The target was a bacterial type II toxin-antitoxin system mRNA interferase toxin of the RelE/StbE family.

Target sequence: MVLFLTKTFQKNFQKLPKNIQTKVENSLRKIHLNPYTGKKLLGELEGEFSFRLGKYRIIYFIYREKNIWIETVRHRKDVYKKK

Starting antibody Fv, with heavy (HC) and light (LC) chains each numbered sequentially: VH: QVQLQQSGPGLVKPSGTLSLTCAVSGASVSNFAFYSWVRQSPGRGLEWIGGIDFFGATDYSPSLKSRVTMSVDQPKNQFSLHLTSVTAADTAVYYCARRQYDDSYWGQGTLVTVSS VL: DIQLTQSPSSLSVSVGDRVTITCRASQAIRNFLAWYQQKPGKAPKLLLYAASNLQSGVPSRFSGSGSGTDFTLTISSLQPEDFATYYCQHLSSPMFFGGGTKVEIK

The predicted pose of the binder on its target:
Amino acid sequence: MVLFLTKTFQKNFQKLPKNIQTKVENSLRKIHLNPYTGKKLLGELEGEFSFRLGKYRIIYFIYREKNIWIETVRHRKDVYKKK
Amino acid sequence: QVQLQQSGPGLVKPSGTLSLTCAVSGASVSNFAFYSWVRQSPGRGLEWIGGIDFFGATDYSPSLKSRVTMSVDQPKNQFSLHLTSVTAADTAVYYCARRQYDDSYWGQGTLVTVSS
Amino acid sequence: DIQLTQSPSSLSVSVGDRVTITCRASQAIRNFLAWYQQKPGKAPKLLLYAASNLQSGVPSRFSGSGSGTDFTLTISSLQPEDFATYYCQHLSSPMFFGGGTKVEIK
């Protein structure tokens, strides 16, 4: 399954401390190996998942069982902020 | 700034192998991107050939899958296309691209002619 | 596999005209559709992503709409620099392009 990143993810990733950036990269490797390792989100569209990384969340979805779209990375308290 | 520079021969004999390389500057090929190849026959539309992600996972067009191989060379910061058993139908301008959901960077294009 | 059908295949239009190009997917693709502009001898340039989002630097006369299977690229008032061929692309494997729409100035 091929992994894609959004501009939103990249902007948020660039703001992270370097040690957290490294942990996010390792988390993406885990998601790539097993896309269903994250927690499936409730009340959502099919395929949306949350991968926990300490105080942070990586939000992603699996599209047509062919692609993994990494939508964002945010601090847990910021998950409901859009933009 | 991310830039893509293509290289490789513009002339390939029938039944030979088409080989192109795309050098990436301004970002590492190991960074989170999907690297793809697209071709365009003279006077025709764009045809997606396939791609490779930064983990090395490949995805190829079904019509070309049996003849295509893509790879990443991390030390050289490059990614490559190999297309085997070429015919005149493979004559086209070949583009490399770095794809993201909401952005794309393209190489300059390489005309590859399949002829004796 | 998801096929994209663009229409029309070509247009002859005048500066100032409203131009509408359609892209139809053989199956629902949500909003995972991109639009590109390609000028002769040049690589394609991304205009819109996620069906309706303008790429940085793209003039506001370009707009996109649609979700699911039916998508539209609109140029509200054609300018001389908008002569080009336009392509849609689905952003999942296989990432097929539409057949293209050549926009010619009348």

All structures and binding effects described here were computed, and would need to be confirmed by experiment.

## Design 1: HC 55, LC 32 and LC 92

HC F55->Y, LC F32->N and LC S92->I were introduced together. HC F55, in CDR-H2, had rested on target helix residues L28, R29 and H32. LC F32, in CDR-L1, lay against target F61 and Y63, while LC S92, in CDR-L3, touched target Y63 and hydrogen-bonded to N67. The combination was predicted to be harmful, and the starting sequence remained the parent. No reliable complex emerged. Losing an aromatic ring or a hydrogen-bonding hydroxyl from the LC could have contributed.

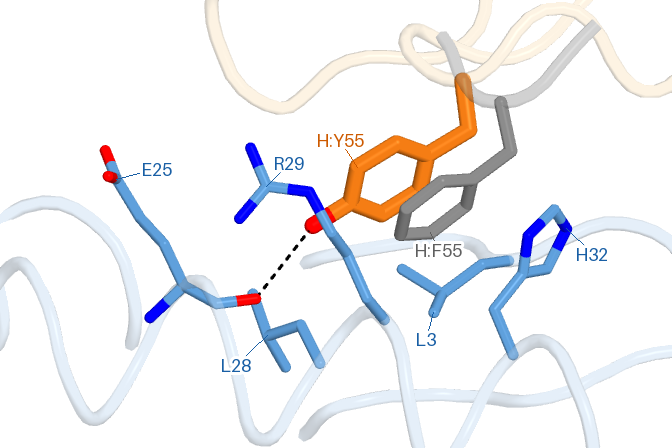
HC F55->Y near target L3, E25, L28, R29 and H32, with the old side chain gray, the new one orange and target residues blue. Only one of the repeated predictions is pictured each time, with dashes for its possible hydrogen bonds; some don't hold up in repeat predictions, and the text doesn't count them.

## Design 2: LC 30

LC R30->Y replaced a CDR-L1 arginine that lay against target Y63. The replacement was predicted to be harmless but offered no advantage, and was not kept. Tyrosine preserved the contact, and LC H90 reached target R64. A positive charge therefore seemed unnecessary for covering this target ring.

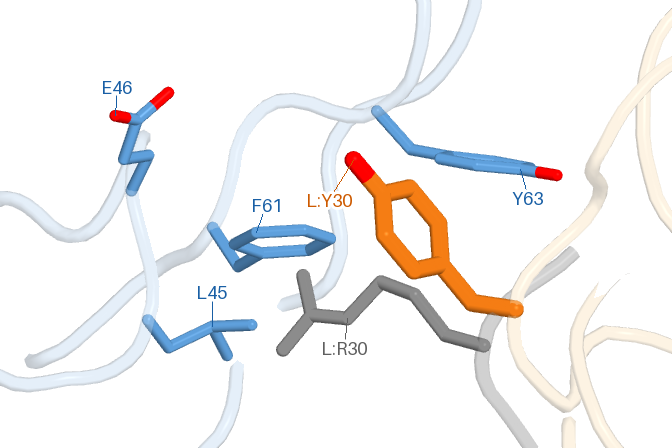
LC R30->Y with target L45, E46, F61 and Y63.

## Design 3: HC 53

HC D53->T altered a CDR-H2 aspartate that hydrogen-bonded to target H32. It was predicted to be harmful and was discarded. The binder could not be placed with confidence, suggesting that a neutral, branched threonine was a poor substitute for the carboxylate beside this histidine.

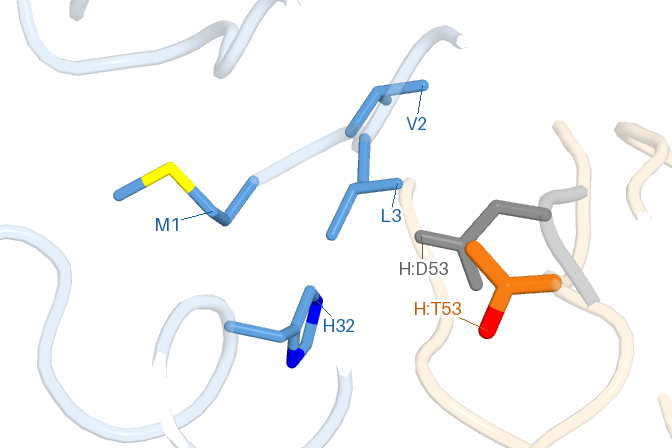
HC D53->T with target M1, V2, L3 and H32.

## Design 4: HC 54, HC 101 and LC 30

This design combined HC F54->V, HC Y101->M and LC R30->M. HC F54 had touched target L3, and LC R30 target Y63. HC Y101, in CDR-H3, had contacted target T6 and W69 and formed a backbone-to-backbone hydrogen bond with L5. The set was predicted to be harmless, with no net gain, so the parent sequence stood. HC V54 lost steady contact, and HC M101 kept the packing without the hydrogen bond. LC M30 spread across target L45, F61 and Y63, and LC H90 also met Y63. These nonpolar gains may have offset the losses.

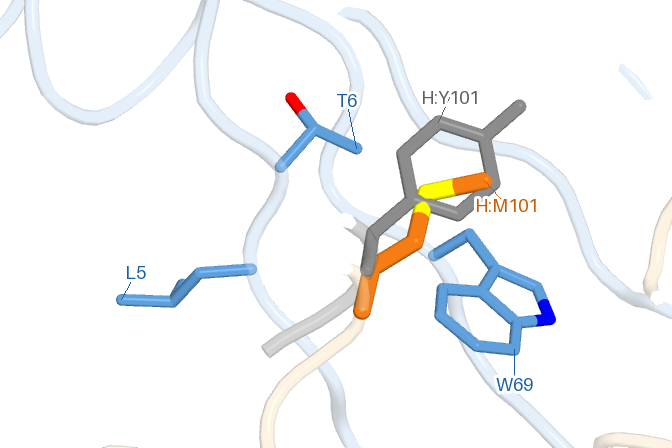
HC Y101->M with target L5, T6 and W69.

## Design 5: HC 101, LC 30 and LC 32

HC Y101->E, LC R30->N and LC F32->A changed residues that had covered target T6 and W69 (HC 101), Y63 (LC 30), and F61 and Y63 (LC 32). Predicted to be harmful, the combination was dropped. Its binding geometry was uncertain. Together the replacements removed much of the bulk facing the target's aromatic strand residues, a plausible cause.

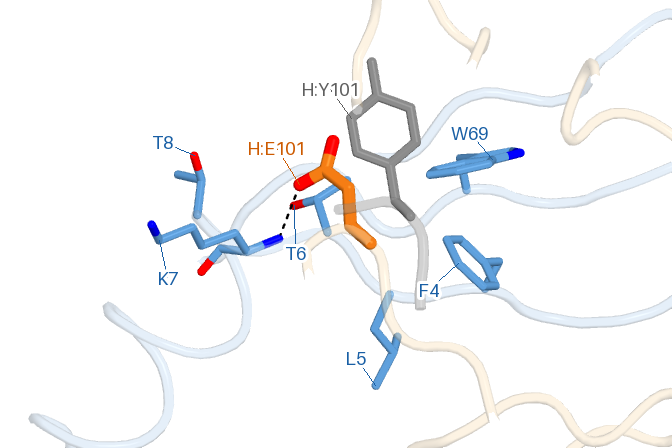
HC Y101->E with target F4, L5, T6, K7, T8 and W69.

## Design 6: HC 54, LC 30 and LC 92

HC F54->P was joined by LC R30->Y and LC S92->L. The original residues had contacted target L3, Y63, and both Y63 and N67, respectively. This set was predicted to be very harmful and was not retained. No dependable pose was found. Because LC Y30 had been tolerated alone, likelier causes were proline constraining CDR-H2 or leucine removing the hydrogen bond to target N67.

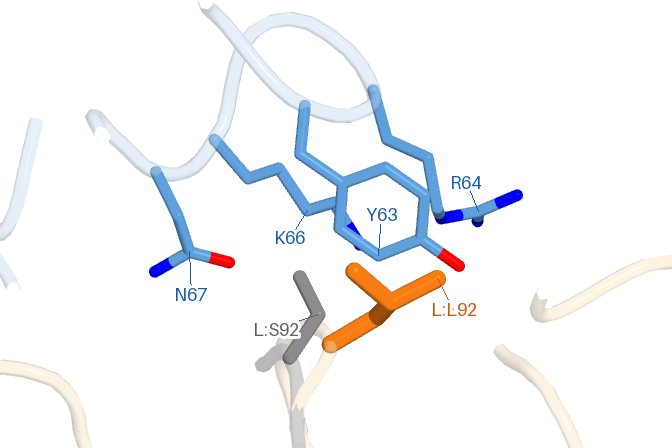
LC S92->L, laid onto the parent's pose, with target Y63, R64, K66 and N67.

## Design 7: LC 95

LC M95->N replaced a CDR-L3 methionine that rested on target strand residue F4. The replacement was predicted to be helpful, and this design became the parent sequence. Asparagine itself made no steady target contact. HC R99 now met target F4, HC Y101 reached Q10 but left W69, and LC H90 touched Y63. HC Q100 lost its hydrogen bond to target Q10. The benefit may have come from neighbors resettling, although the contacts did not clearly explain it.

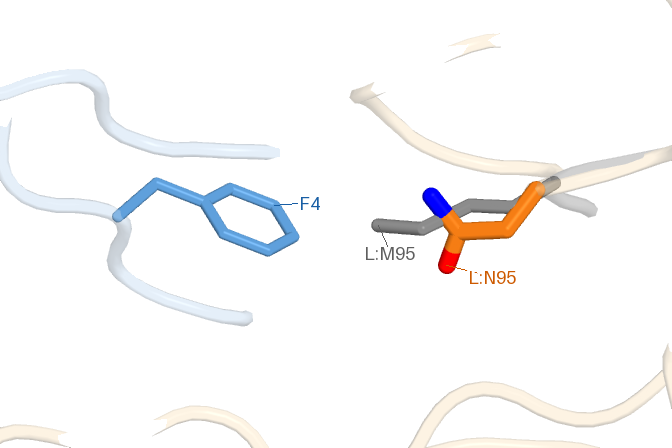
LC M95->N with target F4.

## Design 8: HC 54, LC 32 and LC 92

HC F54->P, LC F32->L and LC S92->L were applied to the new parent. Here HC F54 had no steady target contact, while both LC residues lay against target Y63 and W69, with LC S92 also hydrogen-bonding to N67 and W69. The prediction was that these replacements would be very harmful, and they were rejected. The complex was poorly defined. The proline and LC L92 were shared with design 6, implicating them without separating their effects.

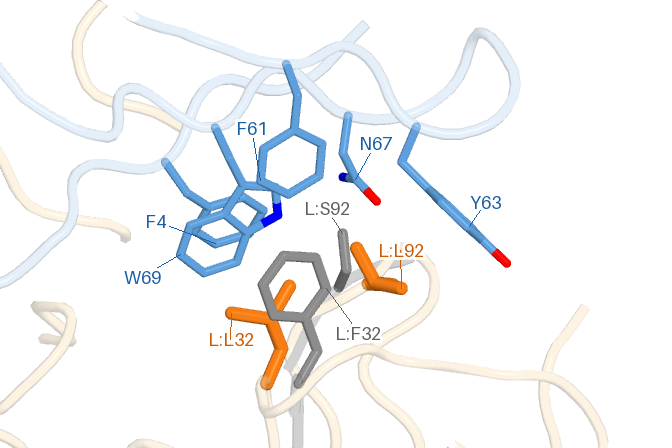
LC S92->L and LC F32->L with target F4, F61, Y63, N67 and W69.

## Design 9: HC 32, HC 101 and LC 92

The replacements were HC F32->Y, HC Y101->T and LC S92->Y. HC F32, in CDR-H1, had sat against target L5, E25 and L28. HC Y101 had touched target L5, T6 and Q10, and LC S92 had touched Y63 and hydrogen-bonded to N67 and W69. Together they were predicted to be very harmful, leaving the parent sequence unchanged. No convincing pose remained. Crowding at LC 92, lost bulk at HC 101 or a hydroxyl near the target leucines could each have mattered.

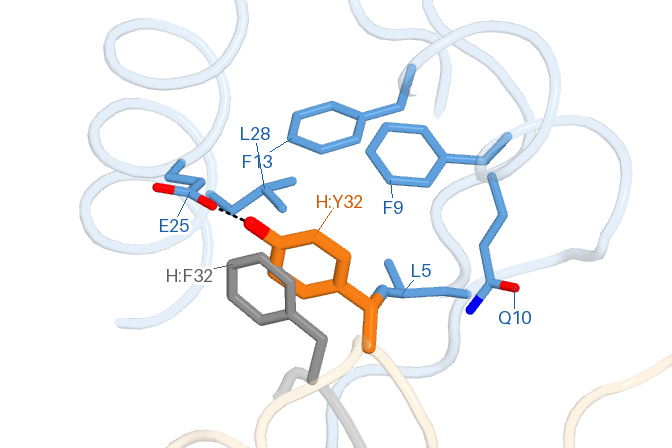
HC F32->Y with target L5, F9, Q10, F13, E25 and L28.

## Design 10: HC 55, HC 101 and LC 49

This design carried HC F55->Q, HC Y101->F and the framework replacement LC Y49->L. HC F55 had covered target L3, L28, R29 and H32, and HC Y101 target L5, T6 and Q10. LC Y49 had no steady contact. The set was predicted to be harmless but no better, and was not adopted. HC Q55 retained only target R29 and H32, HC F101 added K7, and LC L49 still made no stable contact. HC F32 gained target F9 and F13, and HC F54 gained L5. Neither the ring at HC 55 nor the hydroxyl at HC 101 appeared essential.

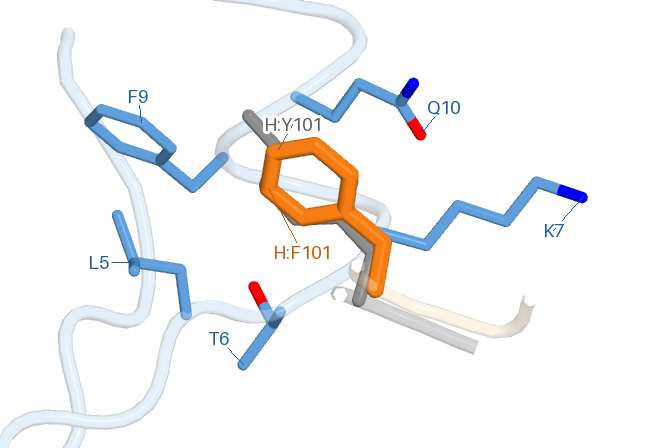
HC Y101->F with target L5, T6, K7, F9 and Q10.

## Design 11: HC 34, HC 55 and HC 100

HC F34->W, HC F55->V and HC Q100->D spanned the heavy-chain CDRs. HC F34 had lain on target V2 and F4, and HC F55 on L3, L28, R29 and H32, whereas HC Q100 lacked a steady partner. The combination was predicted to be helpful and was carried into the parent sequence. HC W34 kept the same partners, HC V55 gave up only target L28, and HC D100 made no steady contact. HC F54 took over target L28, and HC F32 gained F9 and F13. A broader ring on the strand and less bulk beside the helix may have improved the fit, but no replacement was isolated.

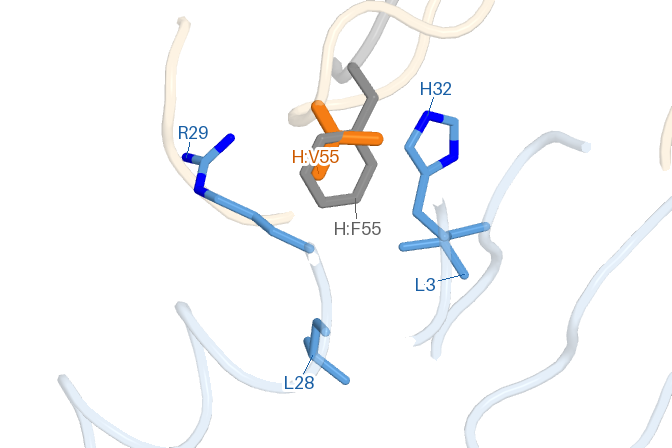
HC F55->V with target L3, L28, R29 and H32.

## Design 12: LC 30

LC R30->N shortened a side chain that now lay across target F61 and Y63. On its own it was predicted to be very harmful, and arginine was retained. The pose became unreliable. In this arrangement, asparagine was probably too short and polar to cover the rings as arginine, tyrosine or methionine could.

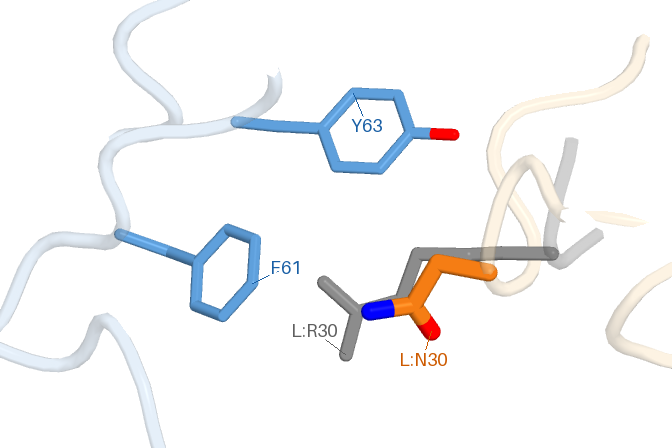
LC R30->N with target F61 and Y63.

## Design 13: HC 99

HC R99->E reversed the charge of a CDR-H3 residue with no steady target contact in the parent. This replacement was predicted to be very harmful and was set aside. Glutamate only grazed target F4, and HC D103 gained a salt bridge to target K7. These contacts did not account for the result.

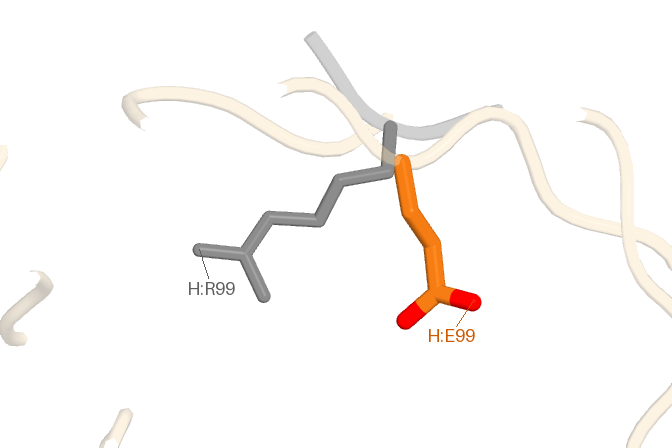
HC R99->E, with the old binder laid onto the new pose and no target residue near enough to be drawn.

## Design 14: HC 57, HC 99 and LC 30

HC A57->S, in CDR-H2, was combined with HC R99->E and LC R30->N. HC A57 had touched target V2, HC R99 had no steady partner, and LC R30 had covered target F61 and Y63. Together they were predicted to be very helpful, and the design became the parent sequence.

The binder shifted on the target. HC S57 hydrogen-bonded to the target M1 backbone and to H32, while HC E99 and LC N30 only brushed target F4 and Y63, respectively. HC V29 took over target F9 and F13 from HC F32, which also left L5, and HC S28 hydrogen-bonded to target Q14. The serine may have anchored a pose that accommodated the other replacements, each predicted to be harmful alone, although it was never tested by itself.

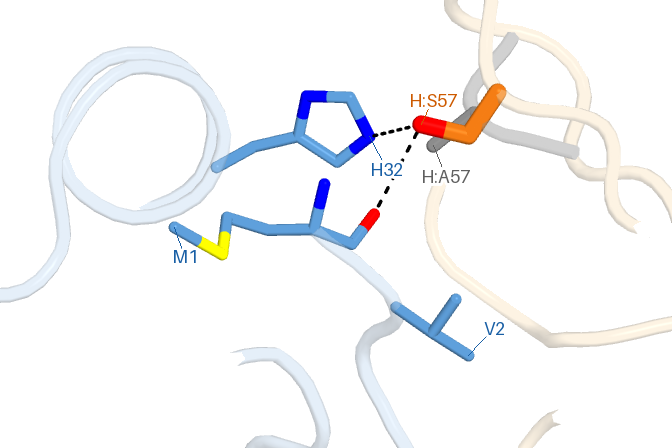
HC A57->S with target M1, V2 and H32.

## Design 15: HC 57, HC 102 and LC 30

HC S57->E, HC D102->N and LC N30->M came next. HC S57 had hydrogen-bonded to target M1 and H32, and LC N30 had skimmed Y63. HC D102, in CDR-H3, had touched target T6 and K7 and hydrogen-bonded to the K7 backbone. A very harmful effect was predicted, and the parent sequence was kept. No trustworthy complex formed. Glutamate may have been too large for the serine's site, or asparagine may have lost a favorable charge near target K7.

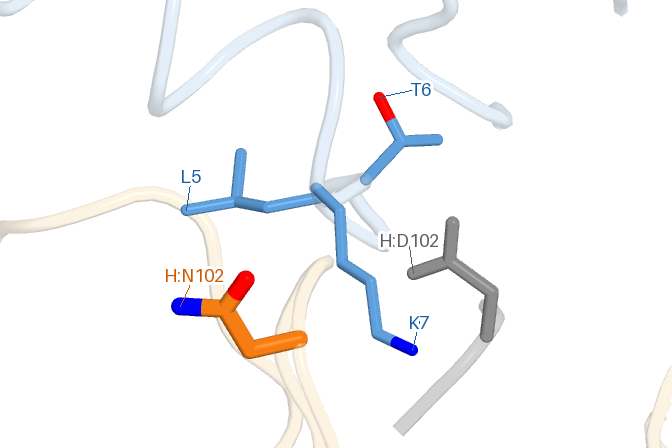
HC D102->N, laid onto the parent's pose, with target L5, T6 and K7.

## Design 16: HC 34, HC 55 and HC 57

HC W34->F, HC V55->F and HC S57->A restored starting residues. HC W34 had covered target V2 and F4, HC V55 had touched H32, and HC S57 had hydrogen-bonded to M1 and H32. The reversions were predicted to be very harmful and were not kept. HC F34 held the same partners, and HC F55 regained target L28 and R29 as HC F32 lost R29. LC L91 gained target W69. HC A57 made only glancing contact with target M1, V2 and H32. The added packing apparently did not compensate for the lost hydrogen bonds or smaller ring.

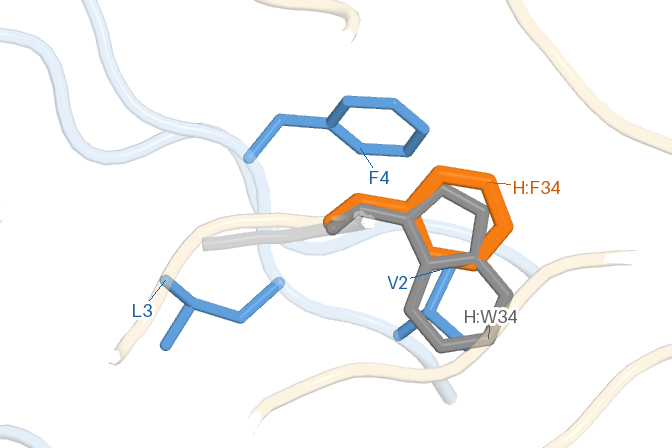
HC W34->F with target V2, L3 and F4.

## Design 17: HC 102

HC D102->P replaced the aspartate that touched target T6 and K7 and hydrogen-bonded to the K7 backbone. Proline was predicted to be very harmful and was rejected. The pose was no longer well determined, probably because proline removed the carboxylate and restricted the CDR-H3 backbone.

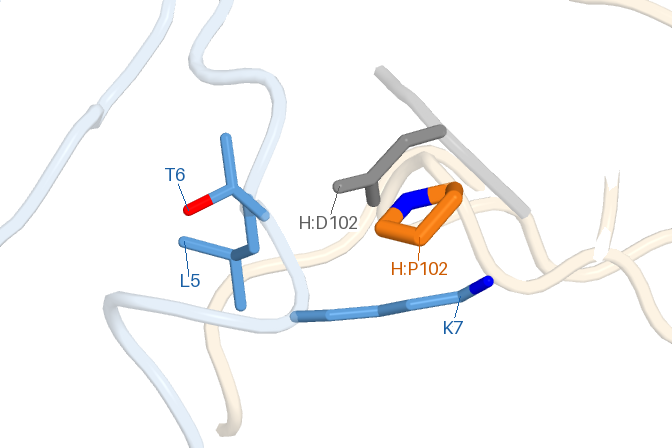
HC D102->P, laid onto the parent's pose, with target L5, T6 and K7.

## Final sequence and target preferences

Design 14 was the best overall, with a confidently modelled interface and much better predicted binding than the start. It carried HC F34->W, F55->V, A57->S, R99->E and Q100->D, with LC R30->N and M95->N.

Final sequence: VH: QVQLQQSGPGLVKPSGTLSLTCAVSGASVSNFAWYSWVRQSPGRGLEWIGGIDFVGSTDYSPSLKSRVTMSVDQPKNQFSLHLTSVTAADTAVYYCAREDYDDSYWGQGTLVTVSS VL: DIQLTQSPSSLSVSVGDRVTITCRASQAINNFLAWYQQKPGKAPKLLLYAASNLQSGVPSRFSGSGSGTDFTLTISSLQPEDFATYYCQHLSSPNFFGGGTKVEIK

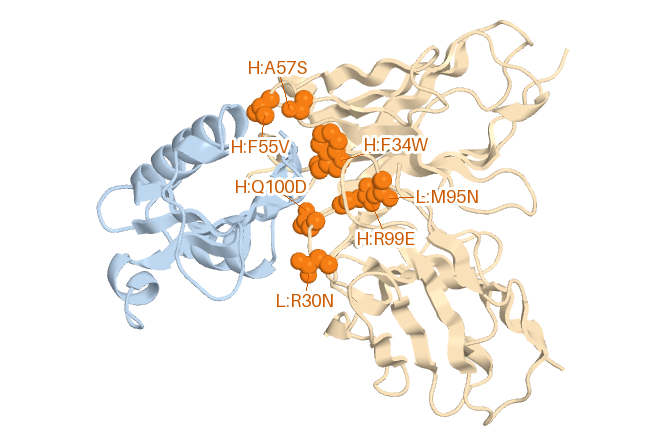
The final complex, with the target pale blue, the binder pale orange and side chains differing from the start as orange spheres.

The predictions favored nonpolar cover for the target's strands and helices. HC W34 lay on target V2 and F4, HC V29 on L5, F9 and F13, HC F32 on L3, E25, L28 and R29, and LC F32 on F61, Y63 and W69. HC 101, against target T6 and W69, suited a large, mostly nonpolar side chain such as tyrosine, phenylalanine or methionine.

They also favored short polar side chains at specific anchors: HC D53 and S57 at target H32, with the serine also reaching the M1 backbone, and HC D102 at target K7. Valine sufficed at HC 55. In the final model, HC R98 and D100 hydrogen-bonded to target Q10, and HC D59 formed a salt bridge with target K66.

The predictions argued against threonine at HC 53 and proline at HC 102. Proline at HC 54, smaller residues at LC 32 and bulky residues at LC 92 also looked unfavorable, though only in combinations. HC E99 and LC N30 were favored only together with HC S57 in the shifted pose, and were best avoided as single replacements.